Q: The target is an ABC transporter ATP-binding protein from Staphylococcus.

Target sequence: MINYRSYSDEQQIFMLNIGGLDIYSIRKKVVKVIEKLIKPFSSQHHRYTFIDVDEVTVLIIQAETQFIPTLIRRLCKKGLAIYEVKLVEEQDALFDQFSAHMNKSKAYVL

Starting minibinder: HLSERERNRRFLEAALALIRRLEKAPKSERLRMIDAFRAEFPPESPAQQEVQTQIIINGGNTKKLRALRGRVRRMLRAQ

Co-folded model of the target and the binder:
Amino acid sequence: MINYRSYSDEQQIFMLNIGGLDIYSIRKKVVKVIEKLIKPFSSQHHRYTFIDVDEVTVLIIQAETQFIPTLIRRLCKKGLAIYEVKLVEEQDALFDQFSAHMNKSKAYVL
Amino acid sequence: HLSERERNRRFLEAALALIRRLEKAPKSERLRMIDAFRAEFPPESPAQQEVQTQIIINGGNTKKLRALRGRVRRMLRAQ
């Protein structure tokens, strides 16, 4: 059950396990899809990076929840295999890894 | 304690160096090189994010990397 108050104001962190993110052509497609989706909105809430977890490269993205279904639909239209979509909660090790990446860019304000 | 302008200059110099290295690297190594750069120089502005995005988009094509190198060099001069 989603907390109604948290839903309205908070960004969440999602992990997407997309097949072949270690392959250049696939990484490029994913980046192009993401950039097209975030560019018109100039949102400070759409930050992302790629992290290696147990020899698998995954996409970590910070966005509001409704952004994720749109991203998934667009990735699927490009023929990309999505093996897992997971909400990354504060107790998850991925949360700390993503936060460490973003803390280095404290001056980035949009 | 570095100013925003000096941090931006260092970012652009590092990006330029990465692009030159990518031009000479086998394509199988380019993502690893880009990921290492992103970890060391996370973007601090939308302009820096755009540079990193363009490195990924163009990184598989040496001709496009050469053009991007020129664009980054011009950004350095405009600093």
């Amino acid at each position: 059950m989603i907390n109604y108050r948290s839903y309205s104001d908070e960004q969440q962190i999602f992990m997407l396990n997309i097949g072949g993110l270690d392959i250049y052509s696939i990484r490029k497609k994913v980046v192009k899809v993401i950039e097209k989706l975030i560019k018109p909105f100039s949102s400070q809430h759409h930050r992302y990076t790629f992290i290696d977890v147990d020899e698998v490269t995954v996409l970590i993205i910070q966005a509001e929840t409704q952004f994720i279904p749109t991203l998934i639909r667009r990735l699927c239209k490009k023929g990309l295999a999505i093996y897992e979509v997971k909400l990354v909660e504060e107790q998850d090790a991925l949360f700390d890894q993503f936060s460490a990446h973003m803390n280095k860019s404290k001056a980035y304000v949009l | 304690h570095l100013s925003e302008r000096e941090r931006n200059r260092r970012f652009l110099e590092a990006a330029l160096a990465l692009i030159r290295r990518l031009e000479k690297a086998p394509k199988s190594e380019r993502l690893r090189m880009i990921d290492a750069f992103r970890a060391e120089f996370p973007p601090e502005s939308p302009a820096q994010q755009e540079v990193q995005t363009q490195i990924i988009i163009n990184g598989g094509n040496t001709k496009k990397l050469r053009a991007l190198r020129g664009r980054v060099r011009r950004m350095l001069r405009a600093q």

All structures and effects of substitutions here are computed predictions, not measurements.

The first mutant is Leu31Arg+Glu44Asp. In the binder's helix 2, Leu31 rests against target Asp22, Ile23, Tyr24 and Arg27, while loop residue Glu44 grazes target Lys104, Ser105 and Tyr108. What happens?

A: The modelled interface deteriorates sharply, and the starting design remains the running best. The mutant cannot be placed reliably on the target. Arginine may be repelled by target Arg27, though the two substitutions are not separated.

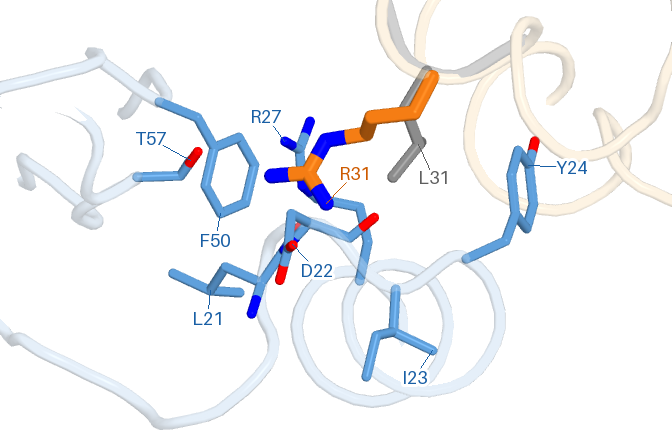
Leu31Arg overlaid on the earlier pose near target Asp22, Ile23, Tyr24 and Arg27, with the old side chain gray, the new orange and target residues blue. Each close-up shows one of several predicted models, with close polar atoms joined by dashes; the discussion ignores those that don't recur across predictions.

Q: What about Lys63Phe, in helix 4, where the lysine makes no consistent target contact?

A: The prediction is essentially unchanged, so the substitution is dropped. Phenylalanine finds no steady partner either, probably because it lies outside the interface.

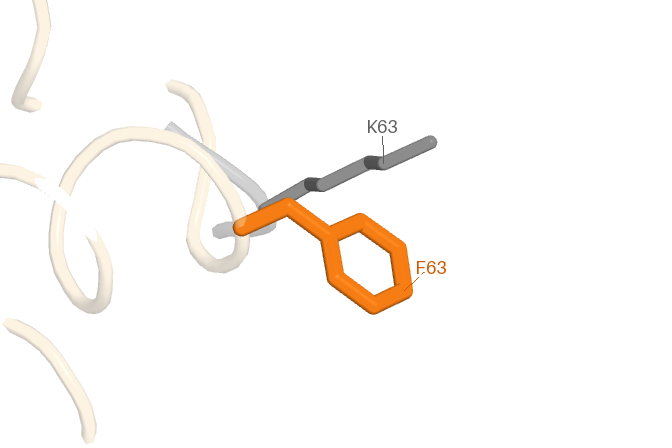
Lys63Phe, with no target residue near enough to draw.

Q: Asp35 in helix 2 forms a salt bridge with target Arg27, and Pro46 in helix 3 leans on target Tyr108. How does Asp35Glu+Pro46Asn fare?

A: It underperforms badly in silico and yields no dependable binding arrangement. The longer acid might misalign the bridge, or asparagine might lose proline's contact with the aromatic ring.

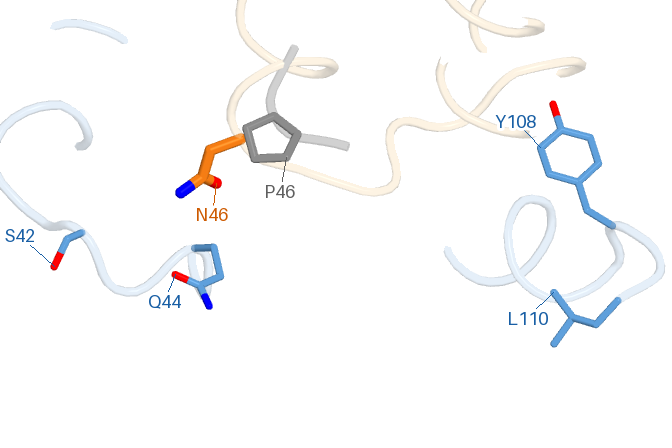
Pro46Asn near target Tyr108 and Leu110.

Q: Thr53 in helix 3 touches and hydrogen-bonds to target Glu35. What does Thr53Tyr do?

A: The modelled interface improves, making this the running best. Tyrosine gives up the hydrogen bond but lies across Val31, Lys32 and Glu35 on a target helix. Binder Ile57 also gains contact with target Lys28, and binder Glu50 no longer sits near the like-charged target Glu35. Broader packing and less repulsion plausibly explain the gain.

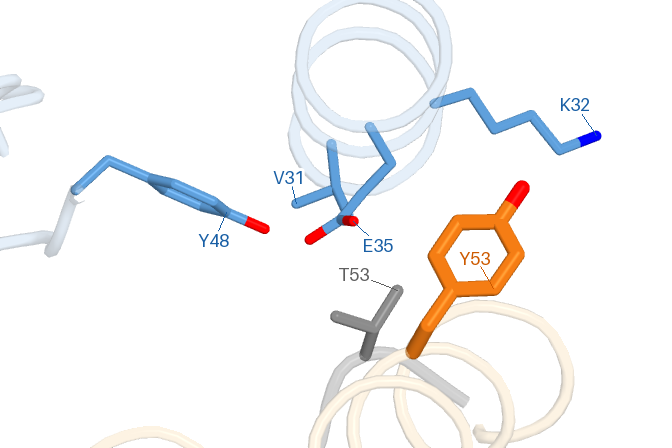
Thr53Tyr beside target Val31, Lys32, Glu35 and Tyr48.

Q: And Leu31Ile, at the leucine that meets target Asp22, Ile23, Tyr24 and Arg27?

A: It is computed to be unfavorable. Isoleucine touches the same residues, so the contacts do not explain the loss. Branching nearer the backbone may suit the helix or the local fit less well.

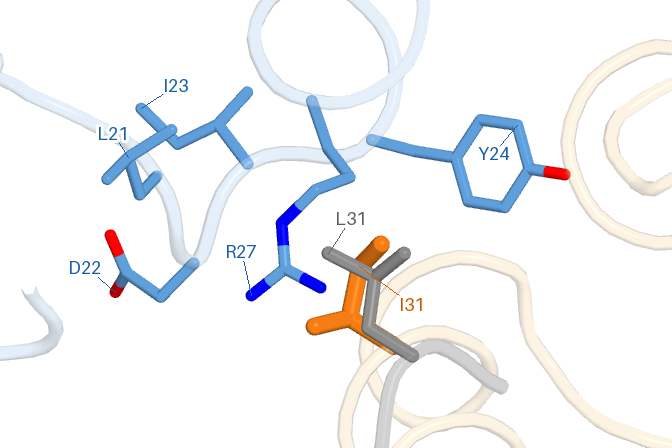
Leu31Ile among target Asp22, Ile23, Tyr24 and Arg27.

Q: Phe41Tyr+Tyr53Thr alters a loop residue with no steady partner and the tyrosine covering target Val31, Lys32 and Glu35. What is predicted?

A: This mutant underperforms the running best. Tyr41 makes no lasting contact, and Thr53 regains its hydrogen bond to target Glu35 but loses the wider packing. The reversion is the likelier cause, since Thr53Tyr helps on its own.

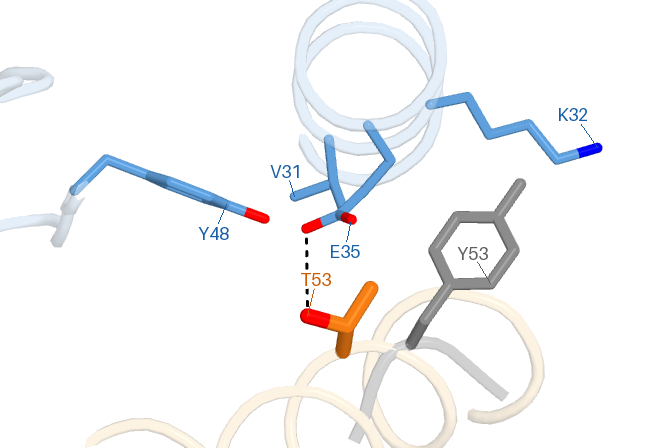
Tyr53Thr beside target Val31, Lys32 and Glu35.

Q: Leu31Asp+Asp35Gln+Pro43Phe replaces the leucine beside target Asp22 and Tyr24, the acid paired with target Arg27, and a loop proline brushing target Tyr108. What follows?

A: The combination is predicted to destabilize the complex severely, and no trustworthy pose emerges. Asp31 would put negative charge near target Asp22, and neutral Gln35 cannot form a salt bridge. Any of the three could contribute.

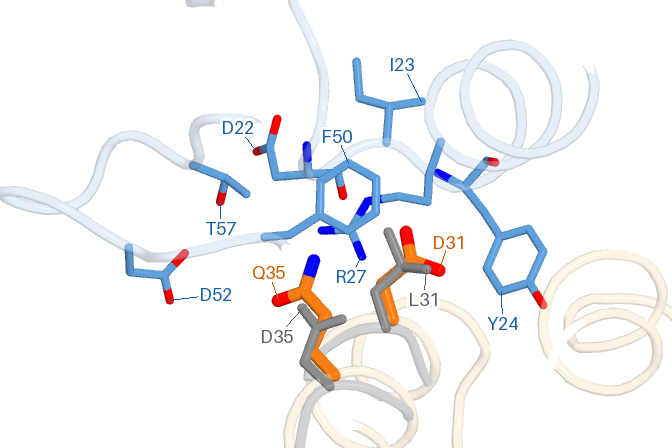
Leu31Asp and Asp35Gln overlaid on the earlier pose near target Asp22, Tyr24, Arg27 and Phe50.

Q: How about Leu31Val+Pro42Ser, changing that same leucine and a loop proline resting on target Ser105?

A: It is computed to be highly unfavorable, with the binder's placement left uncertain. Valine may be too short to fill leucine's space, and it branches early like isoleucine. Serine could also loosen the loop.

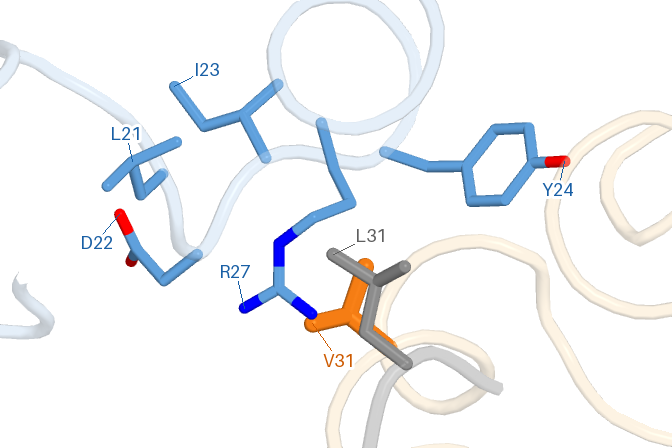
Leu31Val near target Asp22, Ile23, Tyr24 and Arg27.

Q: Ile57 in helix 3 contacts target Lys28 and Lys32, with a backbone hydrogen bond to Lys28. Loop residue Gly60 only skims target Tyr24. What comes of Ile57Leu+Gly60Asp?

A: It outperforms in silico, and both substitutions join Tyr53 in the running best. Leu57 keeps isoleucine's contacts, while Asp60 lies against target Tyr24 and forms a salt bridge with target Lys28. Binder Pro42 also meets target His101. The new charge pair is an appealing explanation, but its effect is not isolated.

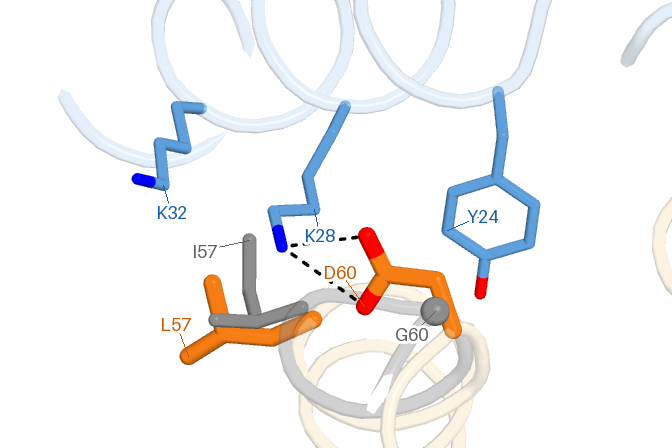
Ile57Leu and Gly60Asp with target Tyr24, Lys28 and Lys32.

Q: Loop residue Ser45 has no regular partner, and Gly59 in helix 3 makes a backbone hydrogen bond to target Tyr24. What does Ser45Phe+Gly59Phe give?

A: A steep deterioration of the modelled interface, with no convincing pose. Glycine probably allows a close approach to Tyr24 that a bulky ring would block, although Phe45 may share the blame.

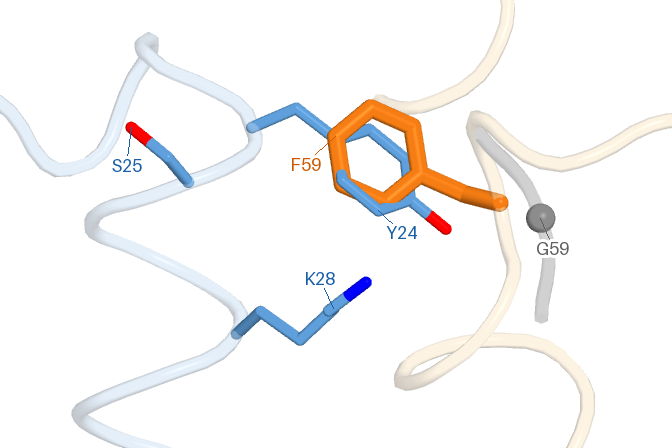
Gly59Phe overlaid on the earlier pose near target Tyr24, Ser25 and Lys28.

Q: Consider Ile34Val+Gln49Met+Leu57Arg. Ile34 in helix 2 presses on target Tyr24. In helix 3, Gln49 grazes target Glu35, Ile38 and Ser43, and Leu57 lies along target Lys28 and Lys32. How does it compare?

A: It underperforms by a wide margin in silico. Val34 scarcely reaches Tyr24, Met49 stays peripheral, and Arg57 keeps the backbone hydrogen bond but loses the packing. Reduced hydrophobic contact and a positive charge near the target's lysines may both hurt.

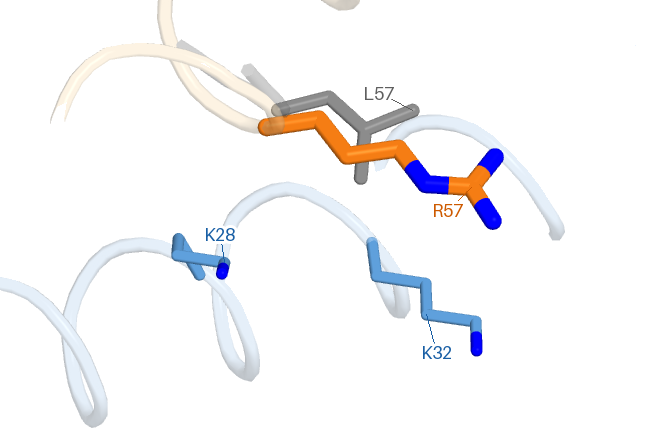
Leu57Arg beside target Lys28 and Lys32.

Q: Arg38 in helix 2 hydrogen-bonds to target Tyr48's backbone and has a backbone hydrogen bond to target His101. Tyr53 covers the target helix, and Asp60 pairs with target Lys28. What about Arg38Ile+Tyr53Ser+Asp60Gly?

A: It comes out about level in silico, so the running best stands. The binder shifts: Ile38 makes only faint contact, and the salt bridge and Leu57's contacts with target Lys28 disappear. New hydrogen bonds may compensate, linking Ser53 to target Glu35 and Tyr48, Gln49 to target Tyr48's backbone, and Gly60's backbone to target Tyr24.

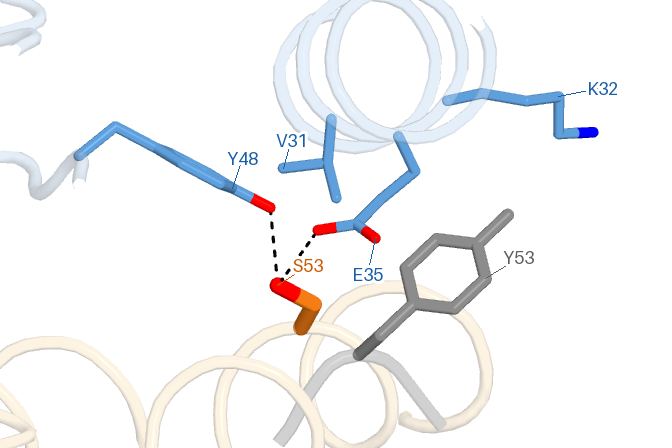
Tyr53Ser with target Val31, Lys32, Glu35 and Tyr48.

Q: Arg38Gln+Ile56Ala+Leu57Phe changes that arginine, the leucine on the target's lysines, and helix 3's Ile56, which touches target Val31 and makes a backbone hydrogen bond to target Tyr24. What is the result?

A: The modelled interface deteriorates. In a shifted pose, Gln38 rests on target His101 without arginine's hydrogen bonds, Ala56 loses Val31, and Phe57 keeps its packing but not the backbone hydrogen bond. Binder Ile34 also leaves Tyr24. Fresh contacts from binder prolines to target Lys104 and Tyr108 apparently cannot offset these losses.

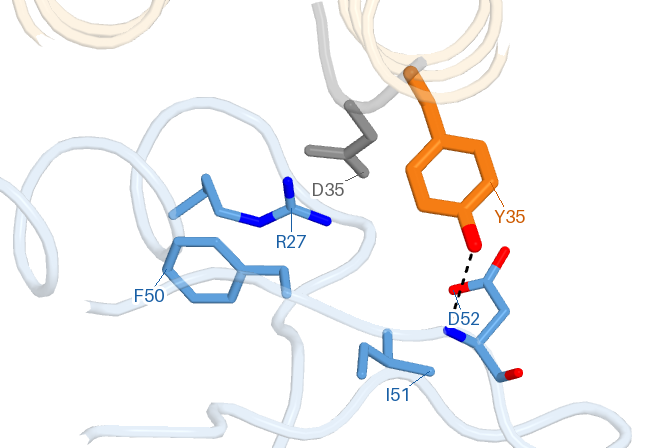
Asp35Tyr near target Arg27 and Phe50.

Q: That skips ahead of two mutants that come first, made from the same running best. One is Asp35Tyr+Pro43Phe+Glu44Asn. Asp35 pairs with target Arg27, while in the loop Pro43 has no steady partner and Glu44 brushes target Ser105 and Val109. How does it fare?

A: It is predicted to destabilize the complex greatly. Tyr35 only grazes target Phe50, the new loop residues make slight contact, and binder Leu57 stops packing against target Lys28. Losing the salt bridge is a likely cause, though not an isolated one.

Q: The other is Ile34Arg, at the isoleucine lying against target Tyr24. What happens there?

A: This substitution alone is computed to be strongly unfavorable, leaving no reliable pose. A long, charged side chain presumably cannot replace compact hydrophobic packing on the ring.

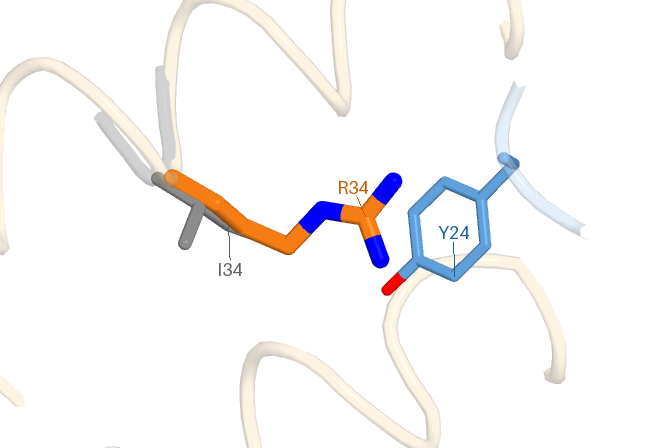
Ile34Arg overlaid on the earlier pose beside target Tyr24.

Q: Returning to Arg38Gln+Ile56Ala+Leu57Phe, is any part carried forward?

A: No. The running best still differs from the start only by Thr53Tyr+Ile57Leu+Gly60Asp.

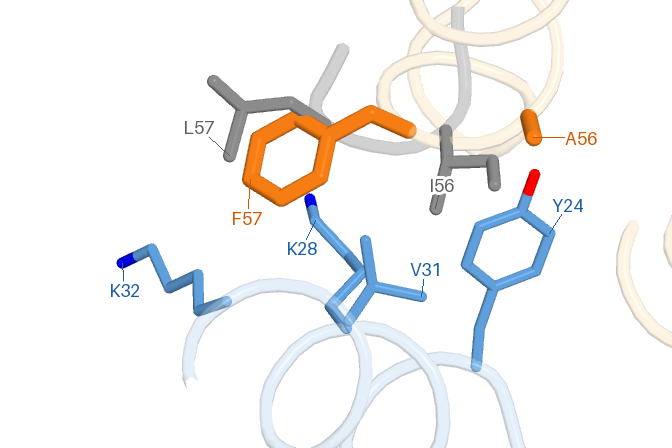
Leu57Phe and Ile56Ala with target Tyr24, Lys28, Val31 and Lys32.

Q: Arg38Ser+Pro42Gln+Asp60Phe replaces the arginine bonded to target Tyr48 and His101, the proline on His101, and the aspartate touching target Tyr24 and Lys28. What is predicted?

A: The mutant underperforms heavily. Ser38 has no steady contact, Phe60 touches Tyr24 but forms no salt bridge, and binder Leu31 and Ile34 both lose their packing on that ring. These losses seem to outweigh Gln42's contacts with target Met102 and Ser105 and a new backbone hydrogen bond from Leu57 to target Tyr24.

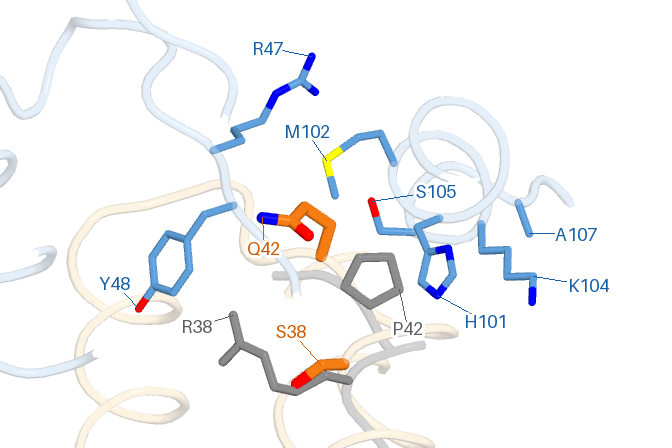
Pro42Gln and Arg38Ser near target Tyr48, His101, Met102 and Ser105.

Q: In helix 3, Gln54 and Asn58 lack steady partners, while Ile56 meets target Val31 and Tyr24. What does Gln54Asn+Ile56Gln+Asn58Gln do?

A: It is predicted to stabilize the complex and becomes the running best. Gln56 keeps isoleucine's contacts and adds a hydrogen bond to target Tyr48, while Asn54 and Gln58 remain unengaged. The pose moves, bringing binder Asp35, Ala39 and Gln52 to target Phe50, His101 and Glu35, respectively. Binder Pro42 leaves His101, and Leu57 loses its backbone hydrogen bond. Gln56 may drive the gain, but its neighbors could act indirectly.

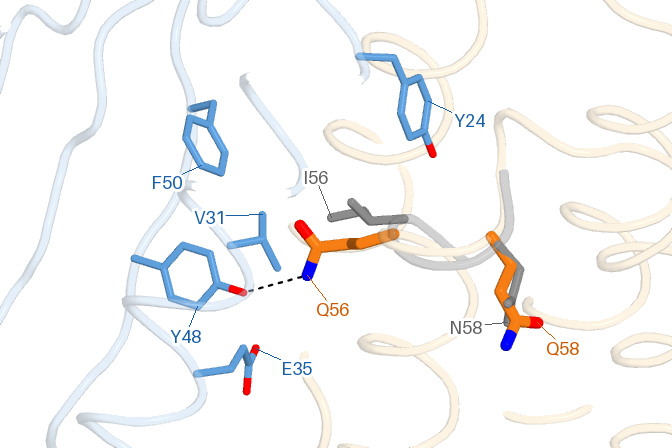
Ile56Gln and Asn58Gln with target Tyr24, Val31, Glu35 and Tyr48.

Q: Which design is best overall?

A: The one carrying Thr53Tyr+Gln54Asn+Ile56Gln+Ile57Leu+Asn58Gln+Gly60Asp, which far outperforms the start in silico and has a confidently predicted interface.

Its sequence: HLSERERNRRFLEAALALIRRLEKAPKSERLRMIDAFRAEFPPESPAQQEVQYNIQLQGDNTKKLRALRGRVRRMLRAQ

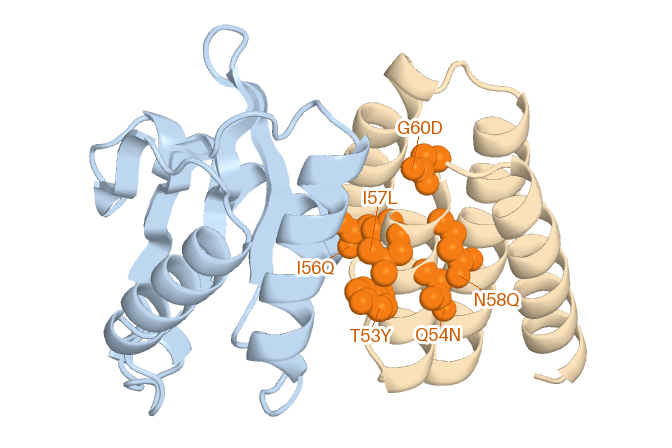
The final complex, with the target pale blue, the binder pale orange and side chains that differ from the start as orange spheres.

Q: What does this target want from a binder?

A: The predictions favor close packing around target Tyr24, supplied by binder Leu31 and Ile34, with tiny Gly59 alongside. They also favor acids opposite the target's positive charges: Asp35 for Arg27 and Asp60 for Lys28.

Along the target helix bearing Val31, Lys32 and Glu35, they favor the broad surfaces of binder Tyr53 and Leu57. Binder Gln56 and Arg38 add hydrogen bonds to target Tyr48, although a shifted pose can manage about as well without Arg38, Tyr53 and Asp60.

The clearest things to avoid are arginine at binder position 34 and even the modest change to isoleucine at 31. Combined mutants also argue, less directly, against charge at 31, replacing Asp35, positive charge at 57 and bulk at 59.